A tryptophan on one of the target's helices is the landmark of this site, with a phenylalanine, a tyrosine and several charged side chains nearby. The target is a DUF892 family protein from Ignavibacteriota, possibly just one domain of it, and the binder is a 63-residue minibinder. Nothing here is measured: every structure and every effect on binding is a prediction.

Target sequence: MDLVTLLKDYKQEIVEEAYQNFEPVKLHGYTKVGEERTKEKMCNLYNVLIECVENKTLIPVLNHTEKIAKERYSSGYDLHEIQTVINALEQSIWKRVFSEIEPEKYPEYLGLVSTVLGAGKDNLARTYVELASKIKVPTLNLQALFTGSEGDKAIKE

Starting binder: NNYAQERRFGKLLKEILVKIEKAQGKEEMKRFARKNSRRIEDVLEGMTLEEFIEEVIEAAEKQ

Here is the predicted structure of the unmutated complex.
């Protein structure tokens, strides 16, 4: 069974197991809405992972994680929580590969998954740093208006 | 709860590495572990990656 077939055929089982591994997990009536939203995020990232593996490109995961970072940064959402979701998904995929795939393929299949999701985590962090710099722009603009240092930044940008 | 899940993944990682060693040899297992060190080290409890690799080698020899 190739990796794309495994990811497509076991999607529901992989995402459910990833949610159970996500920390912290608390279940009560109010948490039902949070569970559905978390699983939706996992499914969206999972579909992006399939697209990356299928088309042999990182562009989909880079675009997706940049979009997530922009949406979550303005809401004050913690970068750590997003990285924990990605890690839980990866662990569930590794377990499924272990269960369904011959060991001769483990380095290739686990390596591909780790590369795509690692690139996503790196781009998420990079985007957060860029957004944090933009939030400090009003302070820099005020300083540049009085000191003339805006010209130097424009040259480097 | 959290400790139990991390210990299960740590056991899974060890089993994966043992199977890679048996299928492709020690050097391929070491290469895989080092390439994926960032992910593997997340679940090591005060153990270095190289110490974990030695545990894998010992486990593979006993099996």
């Amino acid at each position: 069974m190739d990796l794309v077939t495994l990811l497509k055929d076991y999607k529901q089982e992989i995402v459910e197991e990833a949610y159970q591994n996500f920390e912290p997990v608390k279940l009560h009536g109010y948490t039902k809405v949070g569970e559905e939203r978390t699983k939706e995020k996992m499914c969206n990232l999972y579909n992006v992972l399939i697209e990356c593996v299928e088309n042999k490109t990182l562009i989909p995961v880079l675009n997706h994680t940049e979009k997530i970072a922009k949406e979550r940064y303005s809401s004050g959402y913690d970068l750590h929580e997003i990285q924990t979701v990605i890690n839980a998904l990866e662990q569930s995929i590794w377990k499924r590969v272990f269960s369904e795939i011959e060991p001769e393929k483990y380095p290739e299949y686990l390596g591909l998954v780790s590369t795509v999701l690692g690139a996503g985590k790196d781009n998420l962090a990079r985007t957060y740093v860029e957004l944090a710099s933009k939030i400090k722009v009003p302070t820099l603009n005020l300083q540049a208006l009085f000191t003339g240092s805006e010209g130097d930044k424009a040259i480097k940008e | 709860n959290n400790y139990a899940q991390e210990r299960r993944f740590g056991k899974l990682l060890k089993e994966i590495l043992v199977k890679i060693e048996k299928a492709q040899g020690k050097e391929e297992m070491k290469r895989f572990a080092r390439k994926n060190s960032r992910r593997i080290e997340d679940v090591l409890e005060g153990m270095t990656l190289e110490e974990f690799i030695e545990e894998v080698i010992e486990a593979a020899e006993k099996q």

That tryptophan is the target's W94, and the binder faces it with helices 1 and 2. All edits are to the binder, and each design is built on and compared with the baseline, meaning the best design so far.

First comes N2H+E15L+I20F. N2 has no steady contact, E15 rests on the target's F98, and I20 on its Y106 and P107. The likely effect is that binding gets weaker. H2 stays free, L15 keeps F98, and F20 adds the target's P103. Binder K19 gains hydrogen bonds, but Q24 loses its bond to the target's E104 backbone and F32 leaves W94. The larger ring may be nudging its neighbours out of place.

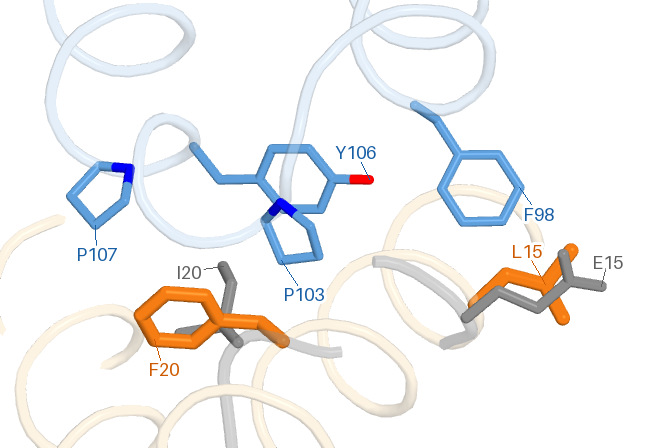
I20F and E15L by the target's F98, P103, Y106 and P107, with old side chains gray, new ones orange and target residues blue. Each close-up shows one of several predicted models, with close polar atoms joined by dashes; the description keeps to bonds found in a majority of the models.

E15L+I20L+A23P revisits positions 15 and 20 and adds A23, which sits against the target's P103 and E104. Against the baseline, this variant loses heavily on predicted affinity. No reliable bound arrangement emerges, so there are no new contacts to read. Proline is a reasonable suspect, since it lacks the backbone NH a helix needs, but it isn't tested alone.

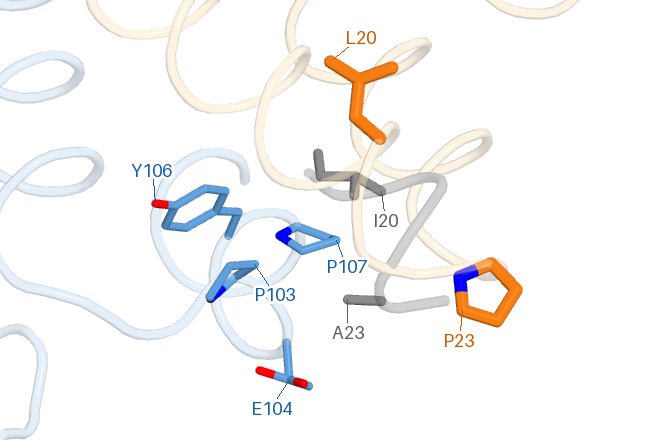
I20L and A23P laid onto the earlier design's pose, near the target's P103, E104, Y106 and P107.

In R8M+L12F+N36T, R8 only grazes the target's N21, L12 lies across its W94, K95 and F98, and N36 hydrogen-bonds to its S114. Under these edits, computed affinity goes down. M8 holds no contact, F12 finds the same partners as leucine, and T36 merely brushes W94 and S114. A hydrogen bond is given up with nothing evident in return, which may explain the drop.

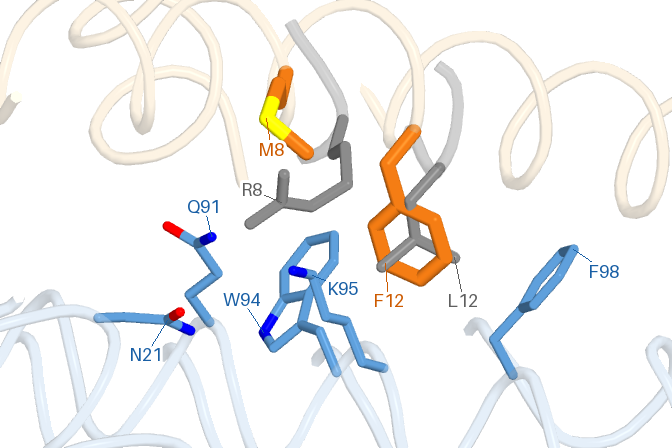
L12F and R8M with the target's N21, Q91, W94, K95 and F98.

N2K+L12F+E28V pairs the same edit at 12 with changes at the free N2 and at E28, which skims the target's P107. In terms of binding, this presumably makes the binder inferior to the baseline. The edited positions keep their contact patterns, while binder R39 slips off the target's N87. Both designs with L12F fall behind, hinting that leucine fits better, though other edits accompany it each time.

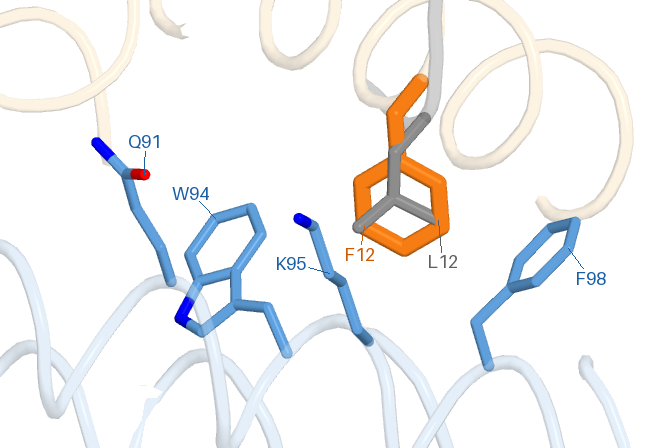
L12F beside the target's Q91, W94, K95 and F98.

E28M+N36L+R39Q is all in helix 2. Besides E28's light touch and N36's bond to the target's S114, it involves R39, which packs against the target's N87 and E90 and forms a salt bridge with the latter. Variant versus baseline on modelled binding: advantage to the baseline. M28 settles on P107 and L36 on W94, but Q39 only brushes the target's S114, G118 and K121. The added hydrophobic contact apparently doesn't repay the lost salt bridge and S114 bond.

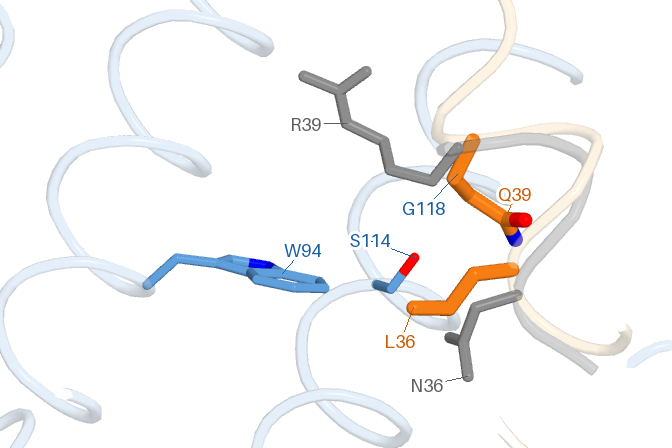
R39Q and N36L near the target's W94, S114 and G118, with the old binder laid onto the new pose.

Next is Q5E+I16M+R39K. Q5 leans on the target's N21, I16 nestles among its W94, F98 and L110, and R39 pairs with its E90. Given these edits, the variant is expected to fall short of the baseline. E5 trades N21 for a salt bridge to the target's K95, and M16 keeps isoleucine's partners. K39 retains E90 and reaches W94 and S114, but leaves N87. Binder R38 also loses its salt bridge to the target's D122, so keeping the charge at 39 may not be enough to preserve the local geometry.

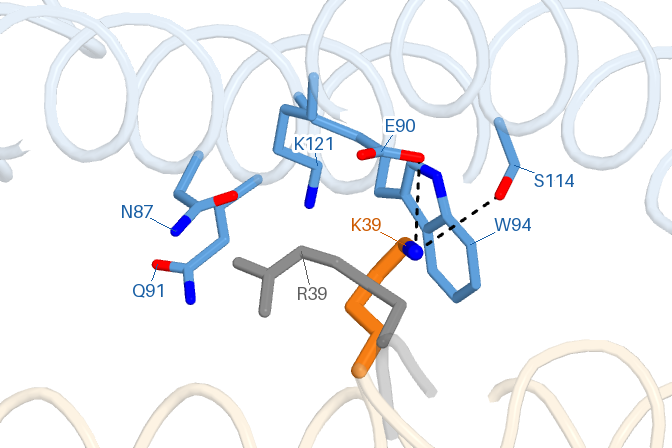
R39K among the target's N87, E90, Q91, W94, S114 and K121.

Q5M+E15K+D42E changes Q5 on the target's N21, E15 on its F98, and D42, which has no steady partner. The likely effect is that binding gets stronger, and this becomes the baseline. M5 keeps N21, adds the target's A88 and makes a backbone hydrogen bond to its Q91. K15 still rests on F98, and E42 forms a salt bridge with the target's K121. Glutamate's extra carbon plausibly supplies the reach, while methionine suits the small nonpolar surface of A88. The credit can't be divided among the three.

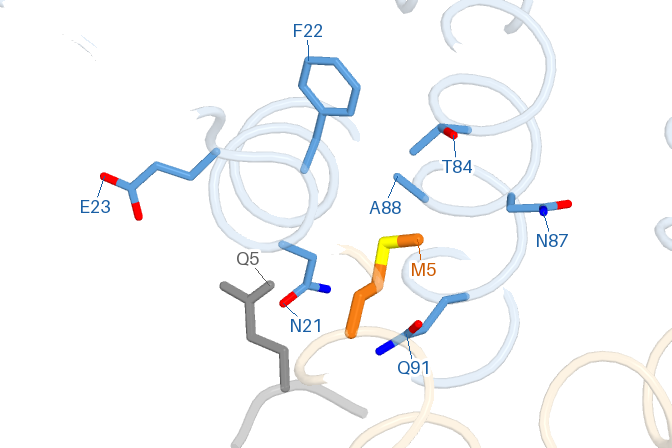
Q5M with the target's N21, F22, E23, T84, N87, A88 and Q91.

M5R+F9V+I20M replaces that methionine, along with F9 on the target's Q91 and W94, and I20 on its Y106 and P107. Against the baseline, the variant loses by a wide margin on predicted affinity. R5 abandons methionine's contacts for the target's E23. V9 and M20 keep their partners, but binder F32 comes off W94 and R39 off N87. Valine probably covers much less of the tryptophan than a phenyl ring does.

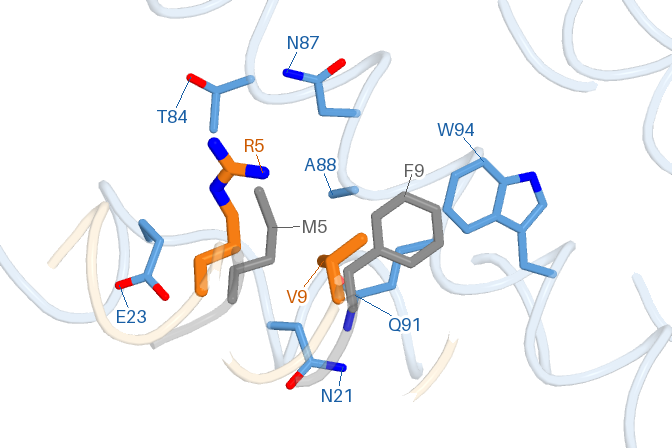
M5R and F9V near the target's N21, E23, A88, Q91 and W94.

In M5Q+L12D+K19R, M5 sits by the target's N21, A88 and Q91, L12 spans its W94, K95 and F98, and K19 lies on its F98, P103 and Y106. Under these edits, computed affinity goes down sharply. Q5 hardly reaches N21 and Q91, D12 keeps only a faint touch on K95, and binder I16 loses the target's L110. R19 adds hydrogen bonds to Y106 and the F98 backbone, but these seem poor compensation for putting a short, charged side chain on an aromatic patch.

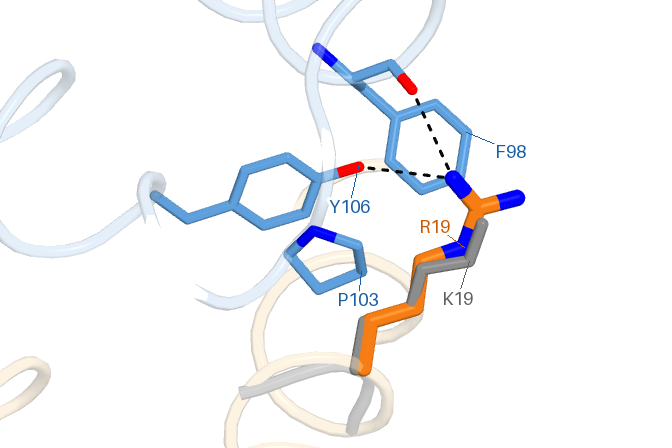
K19R against the target's F98, P103 and Y106.

F9H+K19Y+R38G alters F9 on the target's Q91 and W94, K19 on its F98, P103 and Y106, and R38, the partner of its D122. For binding, this presumably leaves the binder far inferior to the baseline. The complex can't be placed with confidence. On chemistry alone, histidine is a more polar neighbour for W94, tyrosine may crowd its spot, and glycine both removes a salt bridge and loosens a helix.

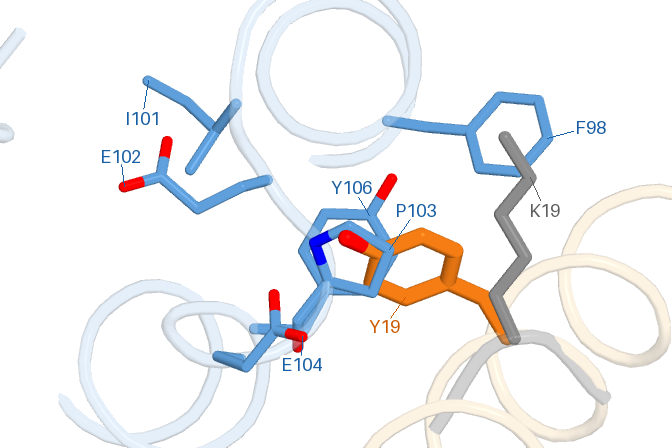
K19Y laid onto the earlier design's pose, near the target's F98, P103, E104 and Y106.

With K15N+N36K+E42W, the outgoing residues are K15 on the target's F98, N36 bonded to its S114, and E42 paired with its K121. Compared on modelled binding, the advantage goes strongly to the baseline. N15 and K36 keep those contacts, but W42 finds no steady partner, and binder M5 loses the target's N21 and Q91. Dropping the K121 salt bridge while adding a lysine to an already basic helix probably hurts.

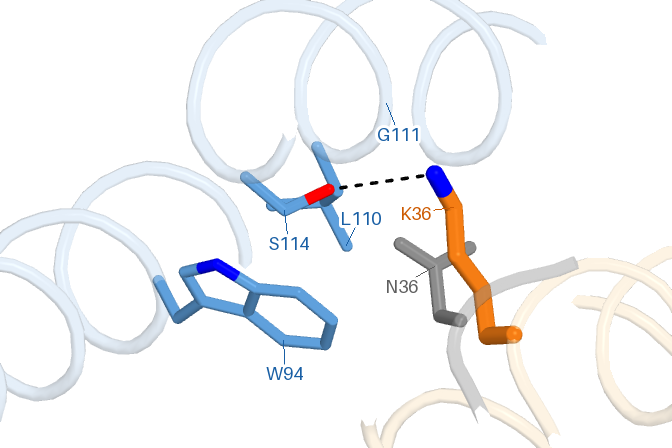
N36K with the target's W94, L110, G111 and S114.

M5I+L13K+K15L takes on M5 at the target's N21, A88 and Q91, L13 on its W94, and K15 on its F98. Given these edits, the variant is expected to fall well short of the baseline. I5 shifts to the target's V25, giving up methionine's contacts, while K13 and L15 keep their partners. Branched isoleucine may be unable to lie as methionine does, and a charge at 13 may sit poorly beside the hydrophobic centre.

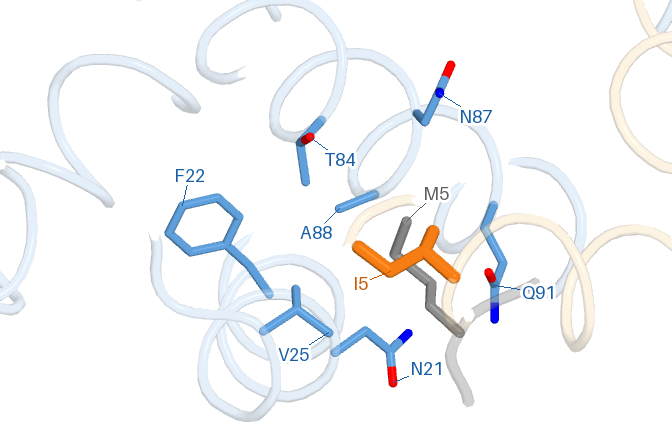
M5I near the target's N21, V25, A88 and Q91.

M5F+K15M+E42L again changes M5 and K15, this time with E42, the partner of the target's K121. The likely effect is that binding gets much weaker. F5 keeps all of methionine's contacts and adds the target's N87, M15 stays on F98, and L42 touches nothing steadily. As with E42W, the K121 salt bridge is gone, making it a plausible cause. A longer contact list at position 5 doesn't rescue the design.

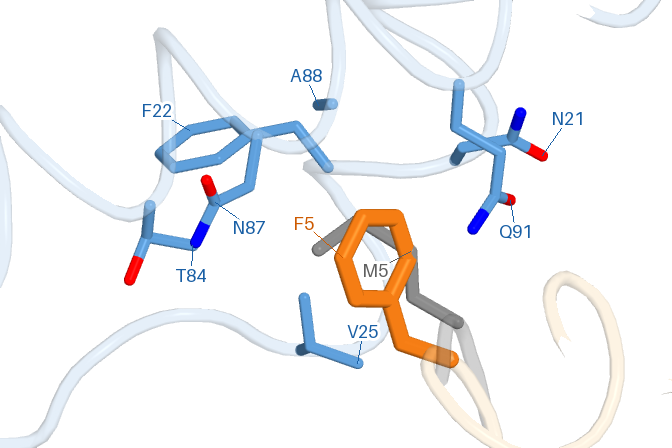
M5F near the target's N21, N87, A88 and Q91.

I16V+F32Y+R38K swaps each residue for a close relative. I16 touches the target's W94, F98, Y106 and L110, F32 its W94, P107 and L110, and R38 pairs with its D122. Against the baseline, the variant loses badly on predicted affinity, and no dependable pose is found. Valine could leave a gap, tyrosine could push a hydroxyl into a nonpolar spot, and lysine has less reach than arginine. Which matters most is unresolved.

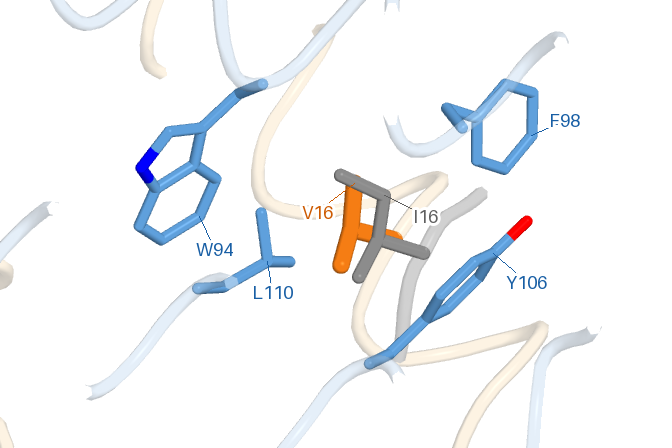
I16V with the target's W94, F98, Y106 and L110.

In E6R+L13I+K35R, only L13 has a steady contact, with the target's W94. Under these edits, computed affinity goes up, and the variant becomes the baseline. I13 still packs against W94, and neither arginine finds a steady partner. The contacts don't explain the gain, though a subtly better fit at 13 or the shift in overall charge could contribute.

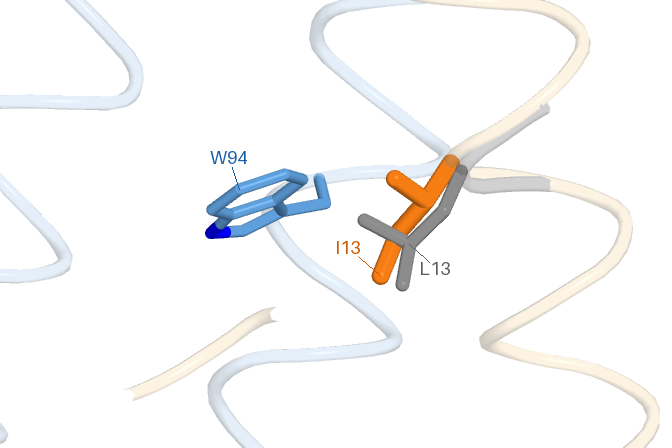
L13I beside the target's W94.

I20S+A23F+E28F changes I20 on the target's Y106 and P107, A23 on its E104, and E28 at the edge of P107. In terms of binding, this presumably makes the binder much inferior to the baseline. There is no trustworthy pose to inspect. Serine likely removes useful hydrophobic packing, while the new rings may be too large for this end of the site.

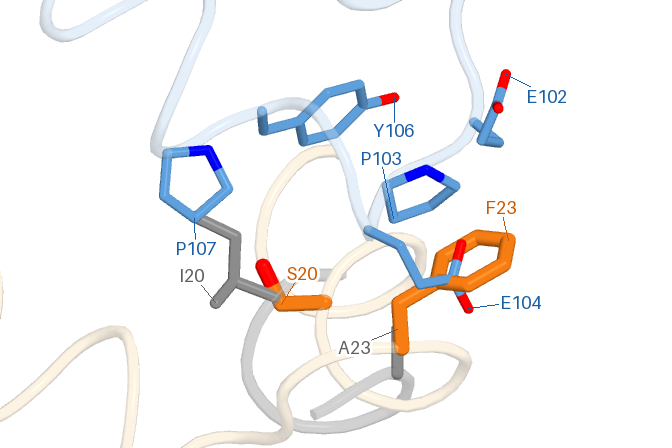
A23F and I20S laid onto the earlier design's pose, near the target's P103, E104, Y106 and P107.

The best design overall is therefore the start plus Q5M+E15K+D42E and E6R+L13I+K35R. It is predicted to bind better than the start, with a confidently modelled interface.

Final binder: NNYAMRRRFGKLIKKILVKIEKAQGKEEMKRFARRNSRRIEEVLEGMTLEEFIEEVIEAAEKQ

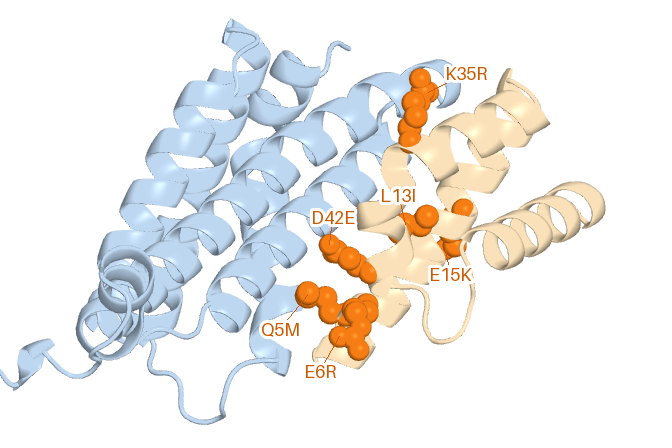
The whole final complex, with the target pale blue, the binder pale orange and side chains that differ from the start as orange spheres.

Since the edits always come in groups, the preferences at single positions are inferences. The predictions favor a closely fitted hydrophobic centre, with binder F9, L12, I13, I16 and F32 around the target's W94, and L12 and I16 also covering its F98. At one end they favor I20 on the target's Y106 and P107, a small A23, and Q24 bonding to the target's backbone at P103 and E104. Binder K15 and K19 lie along F98. At the other end, flexible, unbranched M5 fits by the target's N21, A88 and Q91.

On helix 2, the predictions favor long side chains of complementary charge: binder R38 for the target's D122, R39 for its E90, and E42 for its K121. They weigh against charged or smaller residues in the hydrophobic centre, extra bulk at 12, 20 or 23, proline or glycine within these helices, and trading a salt bridge for a hydrophobic side chain.